The binder covered a surface of CtsR, a transcriptional regulator from Bacillota, where helices bearing nonpolar and acidic side chains adjoin a stretch containing serine, glycine and basic residues. All structures and binding outcomes described here came from computation, and none was measured.

Target sequence: MTSKNTSDSIEEYIKKILAQSGFAEIKRSVLADNFSVVPSQINYVIKTRFTESRGYAVESKRGGGGYIRIAKIRFSDQHQMLNDLEATIGEQISEQVFTDIIQLLFDEKIISEREGNIILASSGDDVLGEESSRIRARMLRKILQRLDRKGYHL

The starting design was a 65-residue minibinder with two main helices: LISLAFFAGGSIASLLRFYTQLRRELNNLLDENPDSDSEEVQEEVEELERLMAEAMERMREIAAQ

Predicted starting complex, target first:
């Protein structure tokens, strides 16, 4: 079960197509042949890597030779998206919800992987202590405001 | 397009995507109907605004957990 595996390669291939056109329509058998895997491995990658929460709409057509259709649903206005997201934040936020929001920012290419990892490493309960949920809410609000303002040009 | 299943999925990311799509639909509807005195248009605006408010409320509930 080694790490830099065929599933990662399949994911990268599909993401490359999506980056060029926003849409991928591919026969399952073609993917399976290209990567020398069984069709069920393709189904597994689609189910686990191209989820709705990560902004993918997936349709798998039966009877049509096993086509898979994937679209990336993108935010068209980053300023509006950041404002709407800030509006969801109250006085406290859990480590898990904070992580999910940072993942969203990364998925939308608003922050880099390194930036996301650094933020997450410094915001856990084990770092922030007893007031962690309140501190995390203030942290996230400041991060979103910085990404949205004059620093938006980062 | 994002389906109602994404709305029922209950994540902030999924709900925010749905909310943003509703905003686009609302803006398109208003741009296509600048008079806005049509009862049919007003009913569609009210329905879209209701769905947006529900999505925002749900996102706030999730964020508070």
């Amino acid at each position: 079960m080694t790490s830099k595996n065929t599933s990662d390669s399949i994911e990268e291939y599909i993401k490359k197509i999506l980056a060029q056109s926003g849409f991928a329509e591919i026969k399952r058998s073609v993917l399976a042949d290209n990567f020398s895997v069984v069709p069920s491995q393709i189904n597994y990658v689609i189910k686990t890597r191209f989820t709705e929460s990560r902004g993918y709409a997936v349709e798998s057509k039966r009877g049509g030779g096993g086509y898979i259709r994937i679209a990336k649903i993108r935010f068209s206005d980053q300023h509006q998206m950041l404002n709407d997201l800030e509006a969801t934040i109250g006085e406290q936020i859990s480590e898990q919800v904070f992580t999910d929001i940072i993942q969203l920012l990364f998925d939308e290419k608003i922050i880099s992987e390194r930036e996301g990892n650094i933020i997450l490493a410094s915001s856990g309960d084990d770092v922030l202590g007893e007031e962690s949920s309140r501190i995390r809410a203030r942290m996230l609000r400041k991060i979103l405001q910085r990404l949205d303002r004059k620093g938006y040009h980062l | 397009l994002i389906s109602l299943a994404f709305f029922a999925g209950g994540s902030i990311a999924s709900l925010l995507r749905f909310y943003t799509q509703l905003r686009r639909e609302l803006n398109n509807l208003l741009d296509e109907n600048p008079d806005s005195d049509s009862e049919e248009v007003q009913e569609e605006v009210e329905e879209l605004e209701r769905l947006m408010a529900e999505a925002m409320e749900r996102m706030r509930e999730i964020a508070a957990q």

In its first helix, the binder's Leu16 lay against target Phe75, Met81, Asp84 and Leu85, while its Arg17 and Arg23 formed salt bridges with target Glu108 and Asp84, respectively. The second helix reached target Ala87 and Thr88. Each variant was made from the best design so far, called the template, and compared with it. All swaps refer to the binder.

The variant with A8E, Y19R and D37N came out ahead in the prediction. In the first helix, Tyr19 had rested against target Asp84; arginine kept that contact and added a salt bridge, a plausible source of the gain. Loop positions 8 and 37 had no stable target contact before or after. The pose also shifted away from target Phe75, bringing binder Leu16 to target Leu104, binder Arg24 to target Asp77 and binder Leu30 to target Arg54, so no single swap could be credited. This variant became the template.

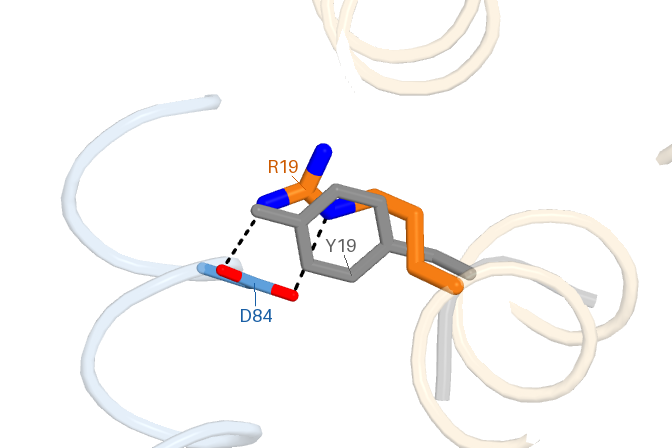
Y19R beside target Asp84, with the old binder laid onto the new pose; the old side chain is gray, the new one orange and the target's residues blue. Throughout, dashed lines are the polar contacts of just the one model drawn; only those that persist from model to model count as bonds in the text.

With G10M, L15V and N37D, predicted affinity fell. None of these positions, whether in the loops (10 and 37) or the first helix (15), engaged the target steadily in either design. Binder Leu16 lost its contact with target Leu104, but the local contacts did not explain why. The template was retained.

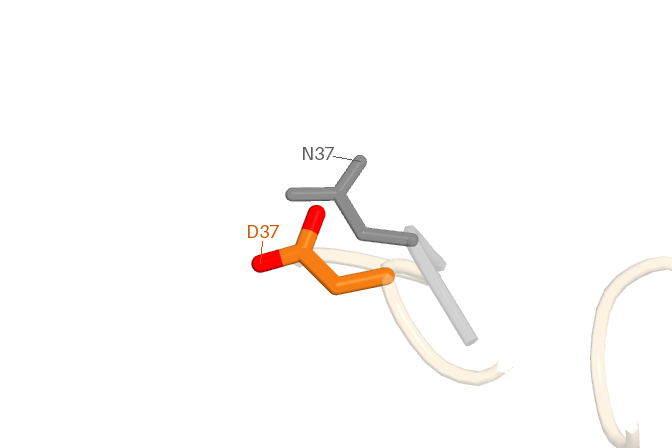
The N37D site, with no target residue close enough to be drawn.

Combining T20V and M52E was predicted to be highly damaging. Valine at position 20 in the first helix sat more closely against target Asp77 and Met81 than threonine had, while position 52 in the second helix only grazed target Ser53 with either side chain. Binder Arg23 gave up its salt bridge with target Asp84 and contacted target Ser53 instead. That lost charge pair may have outweighed the closer fit of valine.

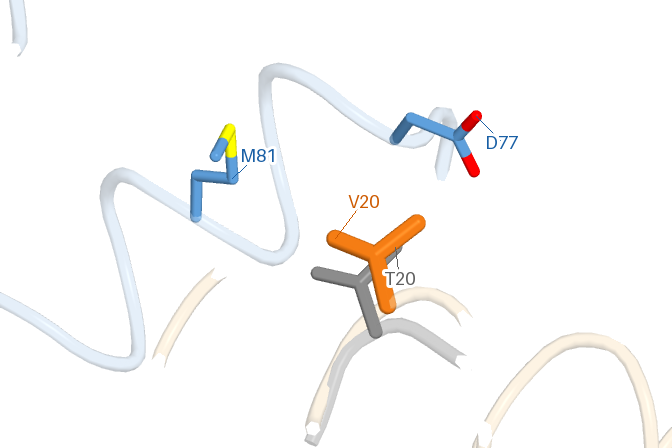
T20V with target Asp77 and Met81.

For N27Y with Q42E, predicted binding was stronger. Asn27 in the first helix had touched only target Arg74, whereas tyrosine extended across Arg54, Gly55 and Arg74. An aromatic ring suits such a site because it can lie flat against arginine side chains and exposed backbone. In the second helix, Gln42 had made no lasting contact, but glutamate formed a salt bridge with target Arg54. The binder's connecting loop also met the target, with Asp35 against the like-charged target Glu12 and Ser36 against target Asp8. Either swap could have supplied the gain, and both were carried into the new template.

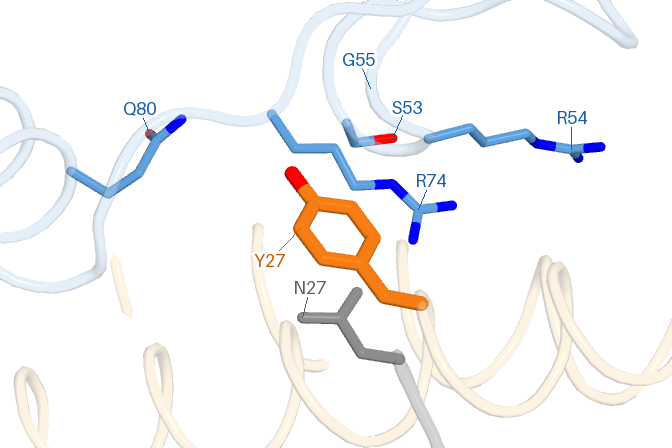
N27Y with target Ser53, Arg54, Gly55, Arg74 and Gln80.

The second-helix swaps E42D and M56N came out far behind in the prediction. Aspartate preserved the charge at position 42 but lost the salt bridge to target Arg54, probably because it is shorter. Met56 had lain against target Asp84 and Ala87, whereas the small, polar asparagine only brushed Asp84. Binder Tyr27 also lost contact with target Arg54. Side-chain reach may therefore have mattered at either site, and the template was kept.

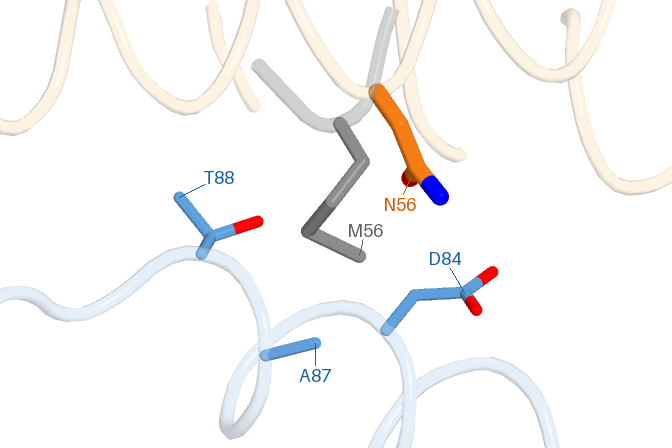
M56N with target Asp84, Ala87 and Thr88.

Predicted affinity fell sharply with E49Y and A63Y, also in the second helix. Glu49 had hydrogen-bonded to target Thr51 and Ser53 and formed a salt bridge with Arg54; tyrosine held only Ser53. At position 63, where alanine had touched target Thr88, tyrosine added a hydrogen bond to it and reached Ile89, Ile93, Val97 and Ile101. Meanwhile, binder Ile12 and Leu16 parted from target Ile101 and Leu104, respectively. The added nonpolar contact apparently could not offset these losses and the broken polar network.

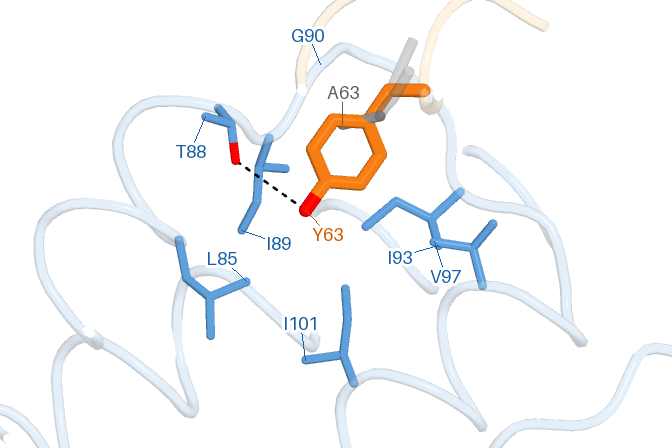
A63Y with target Thr88, Ile89, Ile93, Val97, Ile101 and neighboring residues.

Y27R together with D31A gave weaker predicted binding. Arginine at position 27 no longer covered target Arg54 and Gly55, and it placed a positive charge beside target Arg74. One helical turn along, Asp31 had formed salt bridges with target Lys72 and Arg74, which alanine could not replace. The binder's loop also left target Asp8 and Glu12. Both swaps made the binder more positive opposite a basic patch, a likely reason for the decline.

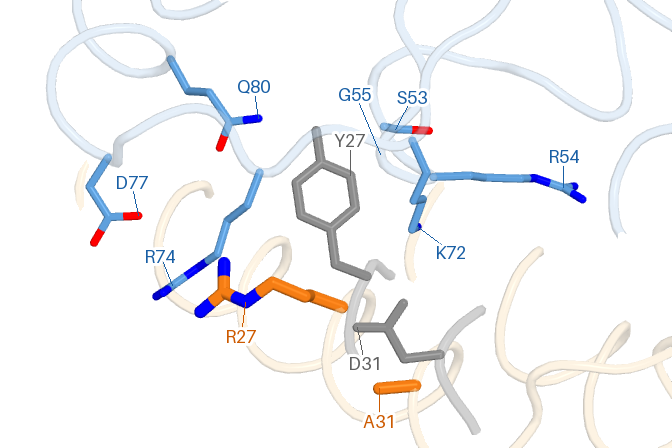
Y27R and D31A with target Arg54, Gly55, Lys72, Arg74 and nearby residues.

A variant carrying I12M, E49Y and A63V was predicted to bind far more weakly. It could not be placed reliably on the target, so its contacts were unknown. In the template, binder Ile12 in the first helix met target Ile101, Ala63 met target Thr88, and Glu49 engaged target Thr51, Ser53 and Arg54. Removal of the Glu49 carboxylate was again a possible cause, though it was not separated from the other swaps.

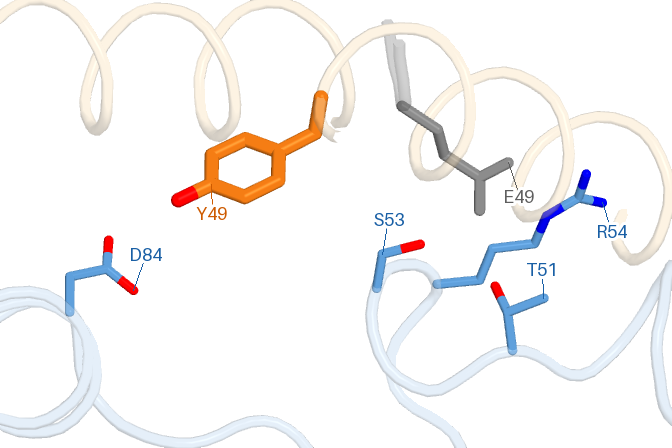
E49Y with target Thr51, Ser53, Arg54 and Asp84, the variant laid onto the earlier design's pose.

R23Y and V45D lowered predicted affinity substantially. Tyrosine at position 23 in the first helix stayed against target Gln80 but could not reproduce the arginine's salt bridge to Asp84. Val45 in the second helix had leaned on target Arg54, and aspartate made no stable contact despite its complementary charge. The pose shifted, separating binder Tyr27 from target Arg54, Gly55 and Arg74. An acid near this basic patch thus seemed useful only where its geometry allowed pairing.

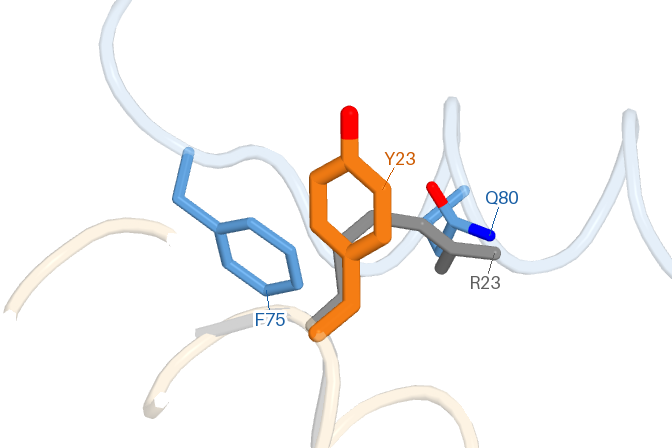
R23Y with target Phe75 and Gln80, the old binder laid onto the new pose.

The first-helix pair I12M and L30Y finished far behind the template in the prediction. Methionine at position 12 exchanged the isoleucine's contact with target Ile101 for Leu85 and Leu104. Leu30 had fitted against target Arg54, which tyrosine scarcely reached. The binder moved, and its loop lost target Asp8 and Glu12. Both replacements could still offer nonpolar surface, suggesting that shape mattered at one or both positions.

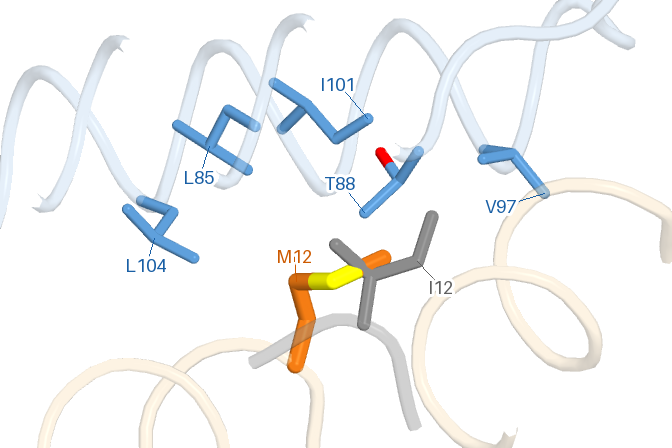
I12M with target Leu85, Thr88, Val97, Ile101 and Leu104.

L16F with M56R was predicted to be strongly damaging. Leu16 had nestled among target Met81, Asp84, Leu85 and Leu104, while phenylalanine kept only Met81 and Leu104. Arginine at position 56 formed a salt bridge with target Asp84 but lost the methionine's snug fit against Asp84 and Ala87. Binder Ala13 also came away from target Leu104, and binder Arg19 no longer lay closely against target Asp84. The rigid ring may have fitted poorly, and another arginine may have crowded an acid already paired with binder Arg19 and Arg23.

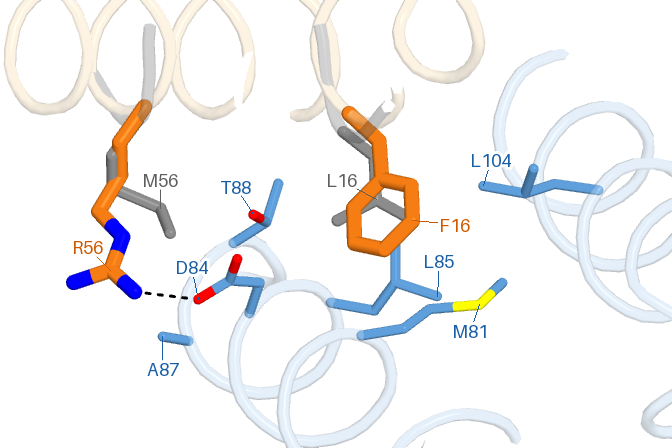
L16F and M56R with target Met81, Asp84, Leu85, Ala87, Thr88 and Leu104.

Predicted binding weakened with Y27N, V45A and M56R. Asparagine at position 27 made only marginal contact with target Arg74, and alanine at position 45 hardly met target Arg54. Arg56 again paired with target Asp84 in place of the methionine's contacts. Binder Leu26 moved against target Arg54, but the binder's loop lost contacts with target Asp8, Glu11 and Glu12. Smaller side chains probably left the basic patch less well covered, consistent with the earlier gain when Tyr27 was introduced.

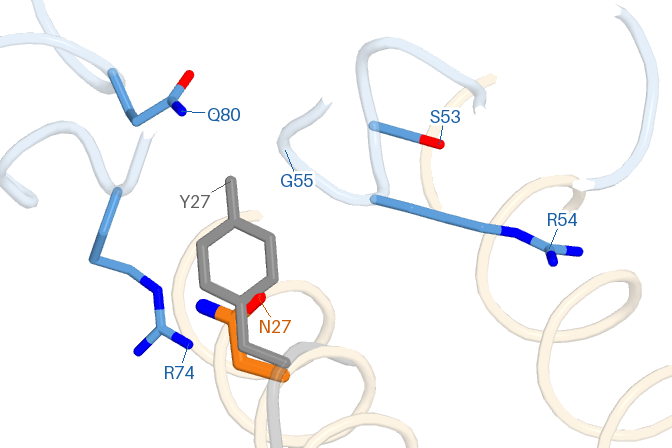
Y27N with target Ser53, Arg54, Gly55, Arg74 and Gln80.

After R24Y and L26K in the first helix, predicted affinity dropped steeply. Tyrosine at position 24 touched and hydrogen-bonded to target Asp77, replacing the arginine's salt bridge with a neutral interaction. Leu26 had only skimmed target Ser53 and Arg54, and lysine made no steady contact. In the shifted pose, binder Tyr27 lost target Arg54 and Arg74, and binder Leu16 lost target Leu104. The missing charge pair, or the loss of leucine's support for the helix, could have unsettled the interface.

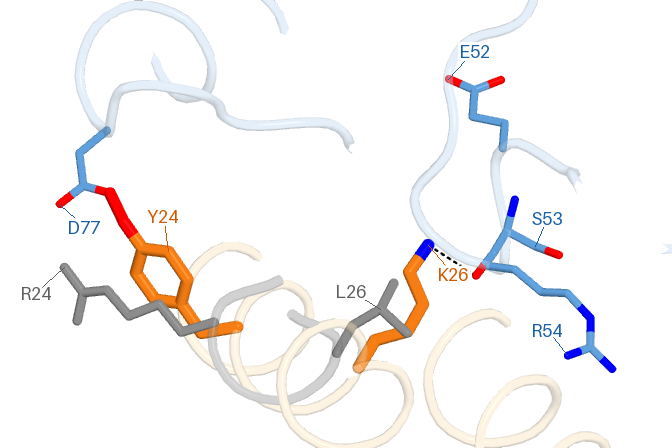
R24Y and L26K with target Glu52, Ser53, Arg54 and Asp77.

The combination of R19Y and L26A also came out far behind in the prediction. Restoring tyrosine at position 19 preserved contact with target Asp84 but removed the salt bridge, and alanine at position 26 lost the leucine's light contact with target Ser53 and Arg54. The pose changed, and binder Tyr27 left target Arg74. The result supported a preference for arginine at 19, although Leu26 may have mattered more than its slight contact implied.

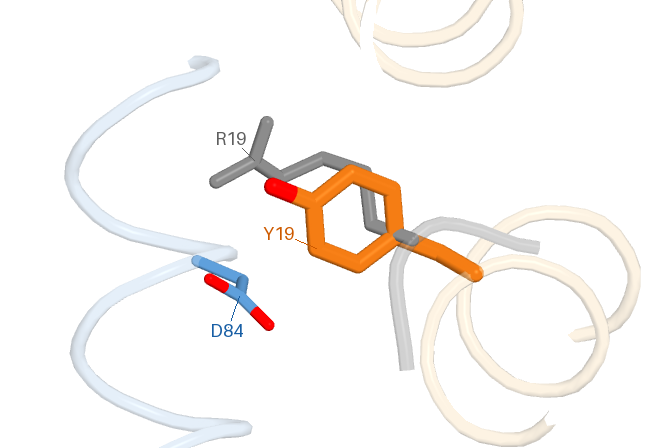
R19Y with target Asp84.

R17K with E49R produced much weaker predicted binding. Lysine kept the positive charge at position 17 in the first helix but only just reached target Glu108, losing the salt bridge. Arginine at position 49 made none of the glutamate's contacts with target Thr51, Ser53 and Arg54. As the binder shifted, its Tyr27 and Leu30 also left target Arg54. Lysine's shorter reach and the charge reversal opposite Arg54 were both plausible causes.

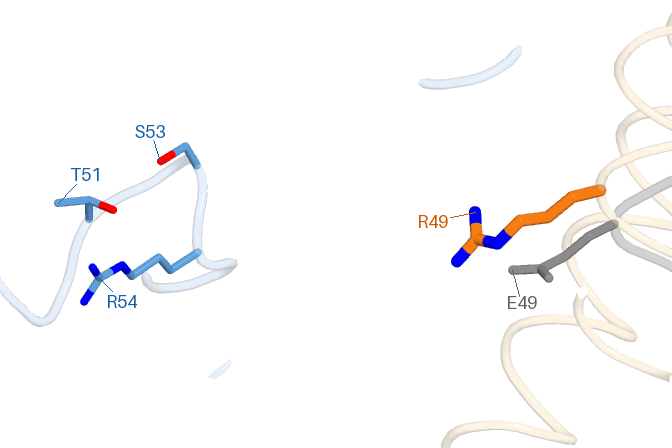
E49R with target Thr51, Ser53 and Arg54.

The swaps N37I and E42K were predicted to be very damaging. In the current template, the binder's loop residue Asn37 hydrogen-bonded to target Lys15, which an isoleucine side chain cannot do. Lysine at position 42 lost the salt bridge with target Arg54 and would be expected to repel it. Binder Tyr27 and Asp31 both lost their hold on target Arg74. Together with the E42D variant, this suggested that position 42 needed both negative charge and sufficient length.

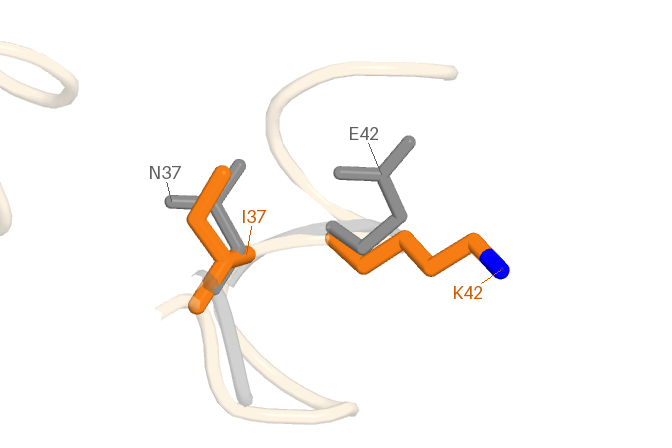
N37I and E42K, with the old binder laid onto the new pose and no target residue close enough to be drawn.

With R17Q, R19Y and A63L, predicted affinity fell a long way. No dependable bound arrangement emerged, so the new contacts could not be assessed. The swaps removed the arginines that had paired with target Glu108 and Asp84, and enlarged the alanine beside target Thr88. Weaker charge complementarity was a reasonable explanation, but crowding at position 63 could not be excluded.

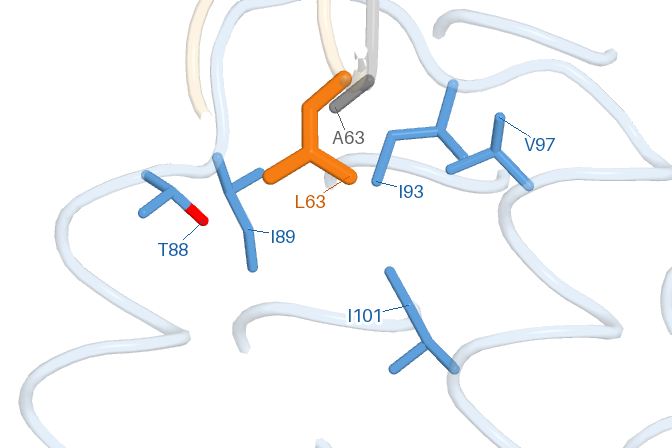
A63L with target Thr88, Ile89, Ile93, Val97 and Ile101.

The best design overall was the template carrying A8E, Y19R, N27Y, D37N and Q42E. It came out far ahead of the starting design in the prediction, and its interface was modelled with confidence.

Final sequence: LISLAFFEGGSIASLLRFRTQLRRELYNLLDENPDSNSEEVEEEVEELERLMAEAMERMREIAAQ

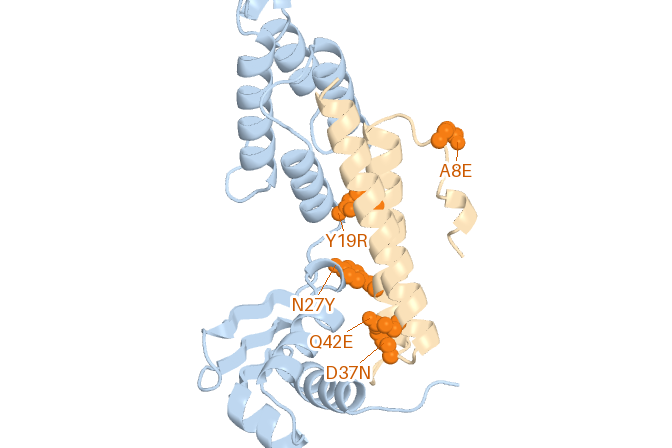
The whole final complex, with the target pale blue, the binder pale orange and the side chains that differ from the start shown as orange spheres.

Because swaps were always made together, preferences at individual positions remained inferences. The predictions favored a binder whose charges complemented each part of CtsR. On the acidic side, this meant arginine at binder position 17 for target Glu108, at 19 and 23 for Asp84, and at 24 for Asp77. On the basic side, it meant binder Asp31 for target Lys72 and Arg74, and glutamates at 42 and 49 for Arg54, with Glu49 also hydrogen-bonding to target Thr51 and Ser53. Binder Tyr27 covered target Arg54, Gly55 and Arg74, assisted at Arg54 by binder Leu30 and Val45, while a polar residue at 37 could reach target Lys15.

Against the target's helices, the predictions favored aliphatic side chains of the original shapes: binder Ile12 at target Ile101, Ala13 at Leu104, Leu16 among Met81, Leu85 and Leu104, and Met56 at Asp84 and Ala87. They disfavored variants that put positive charge opposite target Arg54 or Arg74, shortened or neutralized salt-bridging side chains, replaced binder Leu26, or added bulk at binder positions 16, 30 or 63, even when new contacts appeared.